Designing a minibinder for a bacterial intracellular sulfur oxidation protein

Target sequence: MKKILFAVYTSPAGSIWINETFRSIFGMYGQDIEPVALLLNEAVLAVHTNCKPELCGVLPLSITFRYIEKYGTKVYAVKEDLERFDIKENEIDTHWNLQILSKSDLPEFLHSFDNVIFF

Starting binder: GYTLYIIDLNNMTFEELVERLMEITDLSEENARILAETIVRGAESRGFDYNSNDPDDERGKVIILTPER

Predicted structure:
């Protein structure tokens, strides 16, 4: 019923930040809420197969990937940001089940949600 | 159009944040509390110290958009 977009636009320095955002998303299921994630700017770096936060002593993304699969969480990224950081489709970790939006689609996409929260 | 909200963690307690989120999002207290925890932890991961009371710390500023219908 209520759709809430979690728009992550800051650097994914350490997986704690990404995992904390997705922790909130996963906590919202079952309350007539559809939480959705959008990765913008430097946050798109988290989708690269070389993103290994456990090498810095923080939690691995595998926990987040398990819950994405469990809940069928919709995760989007902006095409132009992926291109800006030179992330090619074959370099995207398939565990995100990532959907790609063009920048021109963003106004209508954001408008479809009841709230957009930027992290 | 959108209504833009700026949440300033420098000028509110955690309980005030929960109440503010309920006003903005119309979420239950339970869900607003989950969201408030995530907002604070996100700011702390960026180096914000919630207990420092530094009113000029930009890392304590959070943006919420609510589309106008």
């Amino acid at each position: 019923m209520k759709k809430i977009l979690f728009a992550v636009y800051t650097s994914p320095a350490g997986s704690i930040w990404i995992n904390e955002t997705f922790r909130s998303i996963f906590g919202m299921y079952g309350q007539d809420i559809e939480p959705v994630a959008l990765l913008l700017n430097e946050a798109v770096l988290a989708v690269h197969t070389n993103c290994k936060p456990e090498l810095c002593g923080v939690l691995p993304l595998s926990i987040t990937f398990r819950y994405i699969e469990k809940y069928g969480t919709k995760v989007y990224a902006v095409k132009e940001d992926l291109e800006r950081f030179d992330i090619k489709e074959n370099e995207i970790d398939t565990h995100w089940n990532l959907q790609i939006l063009s920048k021109s689609d963003l106004p209508e996409f954001l408008h479809s949600f009841d709230n957009v929260i930027f992290f | 159009g959108y209504t833009l909200y700026i949440i300033d963690l420098n000028n509110m307690t955690f309980e005030e944040l929960v109440e503010r989120l309920m006003e903005i999002t119309d979420l239950s207290e339970e869900n607003a509390r989950i969201l408030a925890e995530t907002i604070v932890r996100g700011a702390e991961s960026r180096g914000f110290d919630y207990n420092s009371n530094d009113p000029d710390d930009e890392r304590g500023k959070v943006i919420i958009l609510t589309p106008e219908r």

All structures and binding changes here are computed predictions, not measurements.

In round 1, how does L35->D + R41->K affect affinity for the target?

Prediction: Affinity decreases sharply, and the starting binder stays. In its second helix, L35 rests against target F6, M28 and I117, while R41 forms a salt bridge with target E20. The variant has no reliable placement, plausibly because aspartate brings a charge into a hydrophobic patch.

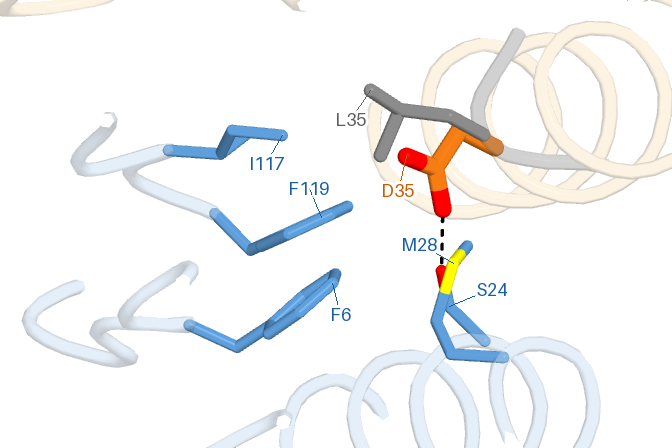
L35->D near target F6, M28 and I117, with the old side chain gray, the new one orange and target residues blue. Throughout, dashed lines are the polar contacts of just the one model drawn; the text counts only contacts that most of the models share.

If the starting binder acquires N31->K + R41->A, which way does binding move?

Prediction: Upward, and both substitutions are kept. Also in the second helix, K31 retains asparagine's packing and adds hydrogen bonds to the backbone of target G27 and Y29. A41 gives up the salt bridge but escapes the like charge of target R23.

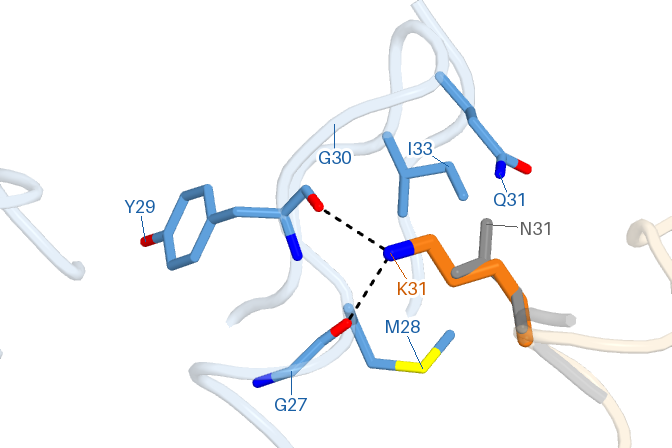
N31->K beside target G27, Y29 and Q31.

Might an A41->R + I63->K variant of this new design bind more poorly?

Prediction: No, binding should be similar, so neither is adopted. R41 regains both the attraction to target E20 and the repulsion from target R23, which may cancel. In the binder's second strand, K63 pairs backbones with target F118 and lies against it, as isoleucine does.

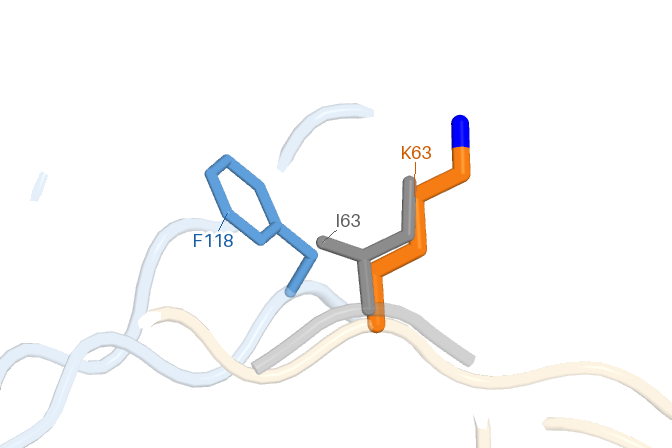
I63->K beside target F118.

Assume I34->A + G42->Q is introduced in the second helix. Does binding drop?

Prediction: Yes, it drops. Alanine loses most of isoleucine's contact with target S24, G27 and M28. Q42 reaches target W17, F119 and T21, but binder T38 and I39 each lose some packing, perhaps through crowding.

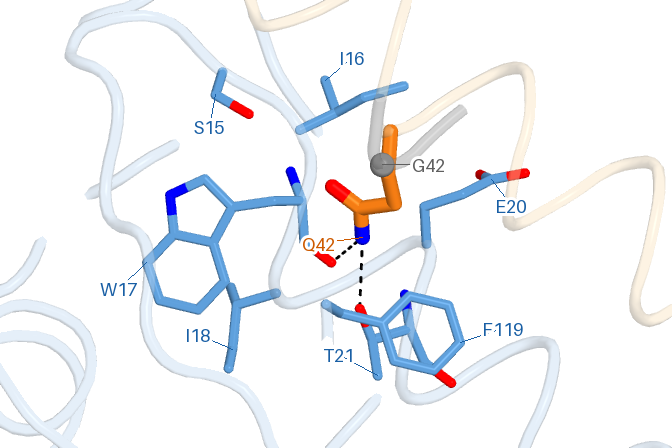
G42->Q among target W17, T21 and F119.

What does K31->Q + S45->I + T66->S do to affinity?

Prediction: Nothing discernible, and the round 2 design stays, although the binder sits differently. Glutamine trades lysine's hydrogen bonds for one to the backbone of target Q31. I45, further along the helix, adds target E20 to its W17 contact, and S66 in the second strand preserves a hydrogen bond to target N115.

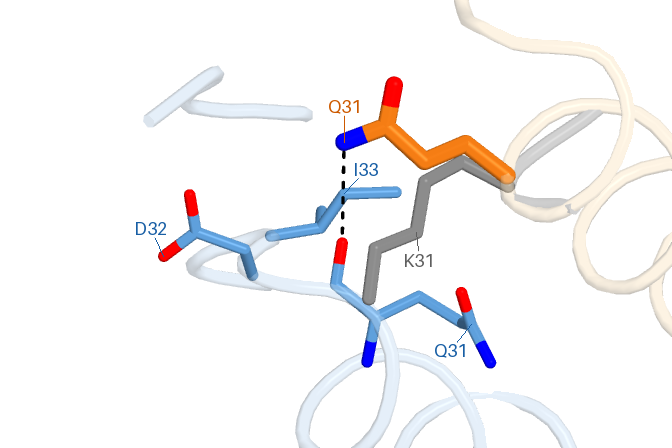
K31->Q near target Q31 and I33, with the old binder laid onto the new pose.

Where would binding go with I34->P + L65->R + T66->I + R69->Q?

Prediction: Far downward. Proline loses packing and may distort the helix. In the second strand, R65 leaves target F118 for L110, and I66 cannot hydrogen-bond to target N115 as threonine does. The binder's terminal residue and its first-strand Y2 both lose hydrogen bonds to target H111.

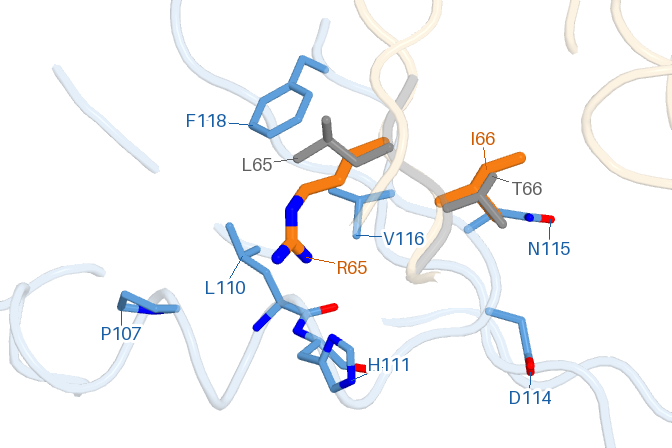
L65->R + T66->I near target L110, N115 and F118.

Would K31->Q + I63->K be expected to weaken binding?

Prediction: Yes, poorer binding is expected. Position 63 keeps its contacts, so the likelier cause is glutamine, which gives up the hydrogen bonds to target G27 and Y29 and the contact with target M28. Other changes may mask that cost in round 5.

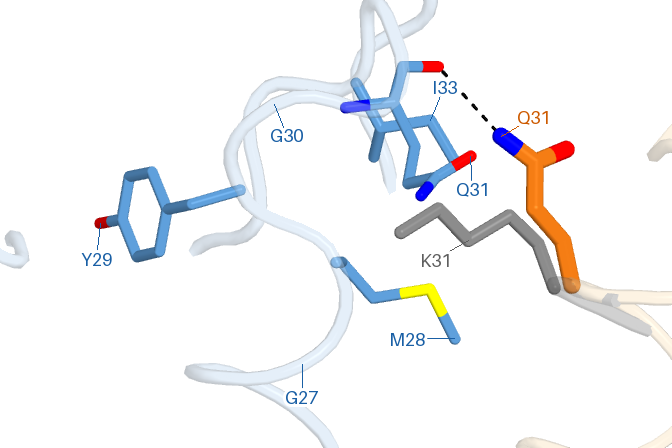
K31->Q near target G27, M28, Y29 and Q31.

Suppose A41->R + S45->I + I63->K is introduced. Does binding fall?

Prediction: No, it rises, and all three are carried forward. R41 lies against target E20, and K63 keeps its hold on target F118. Round 3 differs only in lacking I45, which points to isoleucine as the source of the gain. Its larger nonpolar surface touches target P12 as well as W17.

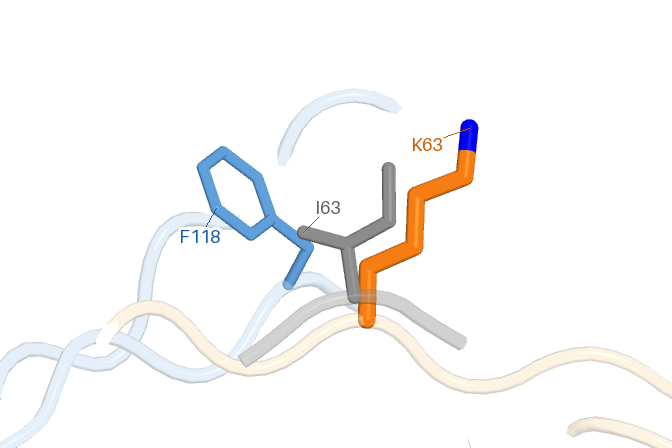
I63->K against target F118.

How does affinity respond to E30->R + R46->Y + K63->Q + L65->V?

Prediction: It decreases greatly. At the ends of the second helix, R30 loses a hydrogen bond to target Q31, while Y46 keeps one to target T10 and adds another to the backbone of S11. Q63 and V65 preserve the strand contacts, though binder Y2 leaves target L110. These changes do not clearly explain so large a fall.

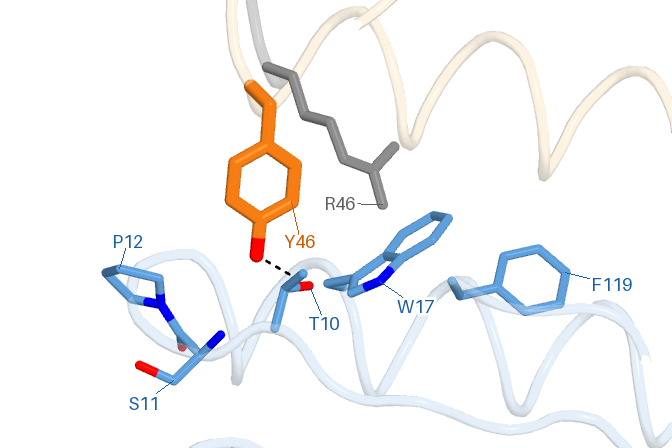
R46->Y beside target T10, S11 and P12.

If the best design so far acquires I24->V + R46->K + L65->F + P67->I, which way does binding move?

Prediction: Probably nowhere, and the round 8 design stays. Position 24, in the first helix, only grazes the target either way. In the second strand, F65 adds packing on target V116, and I67, having the backbone NH that proline lacks, pairs with target D114. Lost hydrogen bonds from binder positions 2 and 46 may offset this.

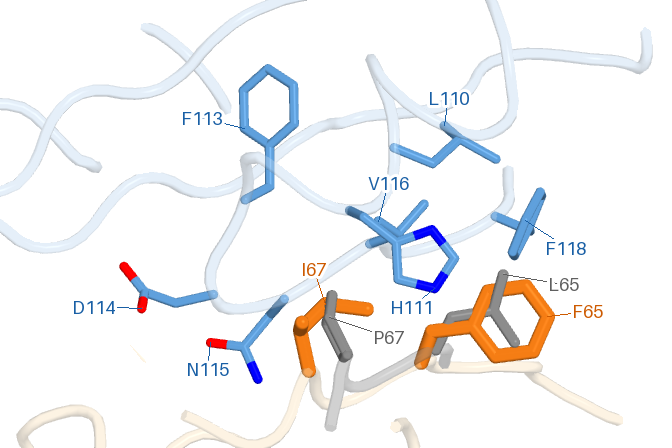
L65->F + P67->I along target D114, V116 and F118.

Might D26->W + L27->V + S28->H + K63->T bind more poorly?

Prediction: No, binding should be similar, and none is kept. In the loop between the binder's helices, W26 remains peripheral, V27 no longer reaches target I4, and H28 touches target Q31 in place of hydrogen-bonding to it. T63 still pairs with target F118.

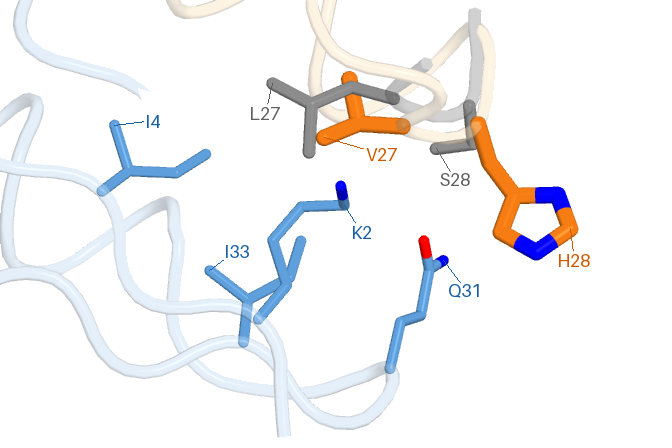
L27->V + S28->H near target K2, I4, Q31 and I33.

Assume L65->N + P67->Y is introduced. Does binding drop?

Prediction: Yes, it drops. Y67 adds contacts with target L110, V116 and D114, but the polar N65 loses leucine's packing on target F118, and binder Y2 loses its hold on target P107 and L110. Those losses apparently weigh more.

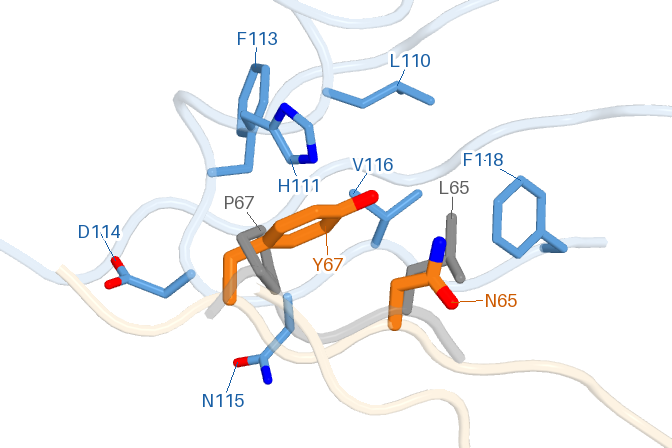
L65->N + P67->Y near target L110, V116 and F118.

What is the effect of L35->F + L65->M on affinity?

Prediction: Affinity decreases steeply. F35 keeps leucine's partners and adds target I4, but its ring may be too bulky there. M65 leaves target F118 for L110 and V116, while binder Y2 loses its hydrogen bonds. Either substitution could be responsible.

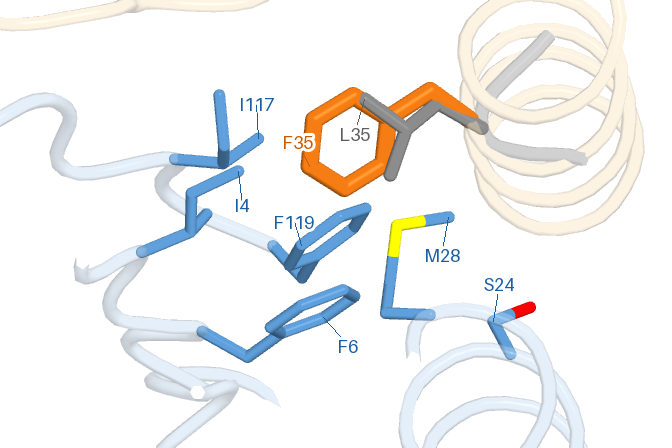
L35->F among target I4, F6, M28 and I117.

Which direction would binding take with Y2->Q + E30->I + L35->N + R69->K?

Prediction: Steeply downward. Q2 loses tyrosine's packing and hydrogen bonds around target P107, L110 and H111, and I30 loses the hydrogen bond to target Q31. The polar N35 only brushes the hydrophobic patch that leucine fills. Position 69 has little contact to lose.

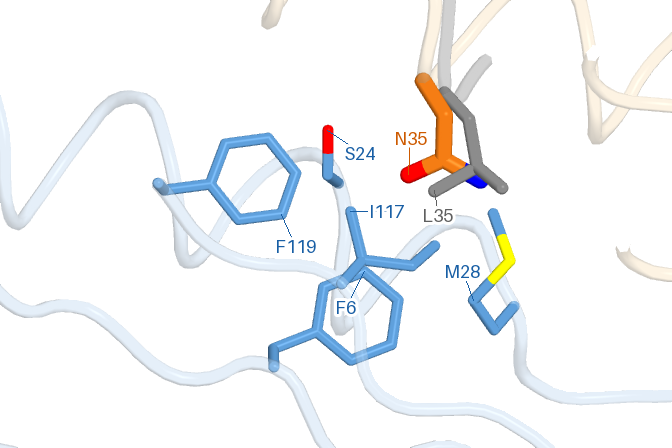
L35->N facing target F6, M28 and I117.

Could D26->E + I34->V + I39->A + K63->R be expected to bind less well?

Prediction: No, it should bind better, and all four are kept. V34 still covers target S24 and M28, positions 26 and 39 stay marginal, and R63 holds target F118. Binder R41, I45 and R46 gain contact with target W17, T10 and Y9, respectively. Smaller side chains may let the helix settle better, but no substitution can be credited alone.

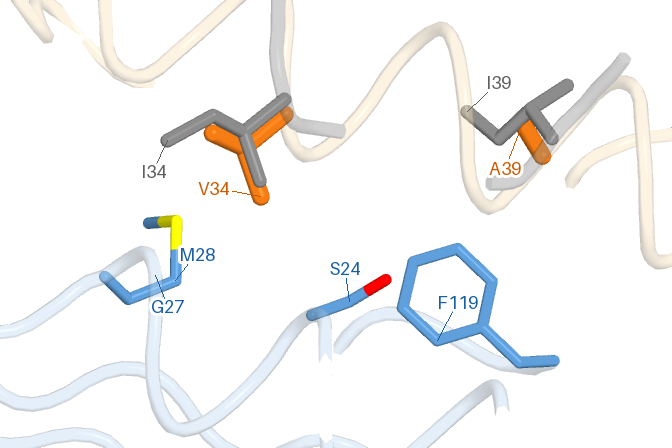
I34->V + I39->A near target S24, M28 and F119.

Suppose E26->G + R46->N + L65->I is introduced. Does binding fall?

Prediction: Yes, by a wide margin. The short N46 loses arginine's packing on target Y9 and T10 and its hydrogen bond to T10. I65 keeps the backbone pairing but loses side-chain contact with target V116. G26 gives up little contact, though it may loosen the loop.

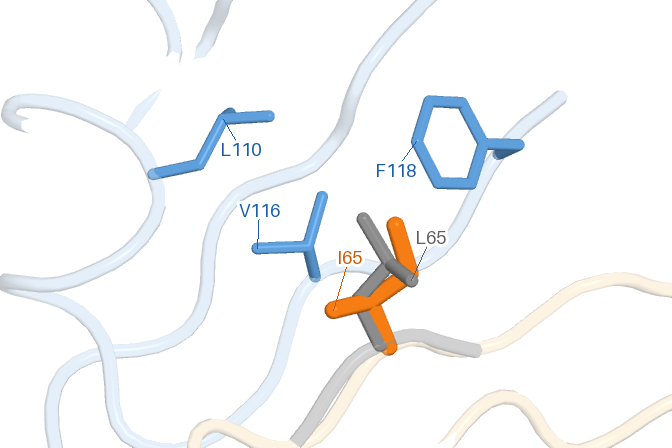
L65->I beside target V116 and F118.

How does L35->Y + I45->F affect affinity?

Prediction: Affinity decreases greatly. Y35 gains target I4 but loses M28, and brings a ring and hydroxyl into the hydrophobic patch. F45 adds target P12, while its neighbor R46 loses contact with target Y9 and its hydrogen bond to T10. Bulk at either position may unseat the helix.

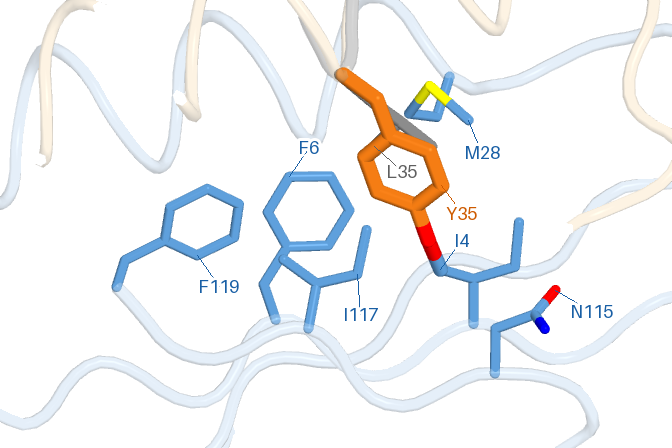
L35->Y among target F6, M28 and I117.

The best design overall comes from round 15 and is predicted to bind far better than the start. It carries D26->E + N31->K + I34->V + I39->A + S45->I + I63->R, with arginine restored at 41.

Final binder: GYTLYIIDLNNMTFEELVERLMEITELSEEKARVLAETAVRGAEIRGFDYNSNDPDDERGKVRILTPER

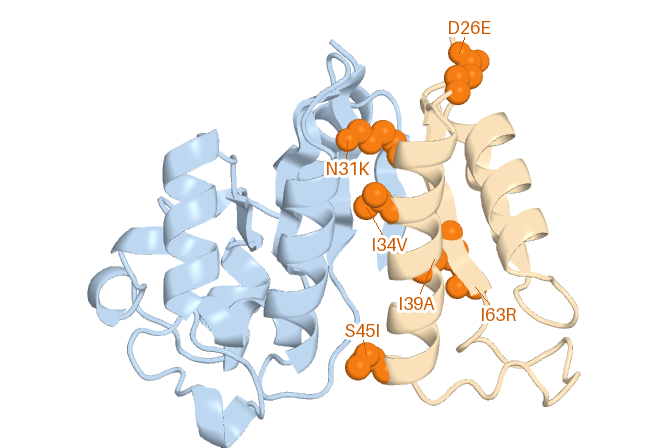
The final complex, with the target pale blue, the binder pale orange and side chains that differ from the start as orange spheres.

What does this target want from a binder? The predictions favor a helix across its hydrophobic face and a strand paired with target V116 and F118. In the helix, they favor leucine at 35 against target F6, M28 and I117. Charged, polar and aromatic replacements all fare much worse, though always alongside other substitutions. They also favor lysine at 31 for backbone hydrogen bonds, valine or isoleucine at 34, isoleucine at 45 against target W17, and arginine at 46 reaching target T10. Binder E30, T38 and R41 supply polar contacts with target Q31, S24 and E20.

In the strand, position 63 tolerates varied side chains, probably because its backbone does much of the work. Position 65 favors leucine, and phenylalanine is the only replacement seen without a predicted loss. Nearby, binder Y2 against target L110 and H111 appears worth preserving. The predictions argue against proline or alanine at 34, polar residues at 35 or 65, and bulk that gains contacts at the expense of its neighbors.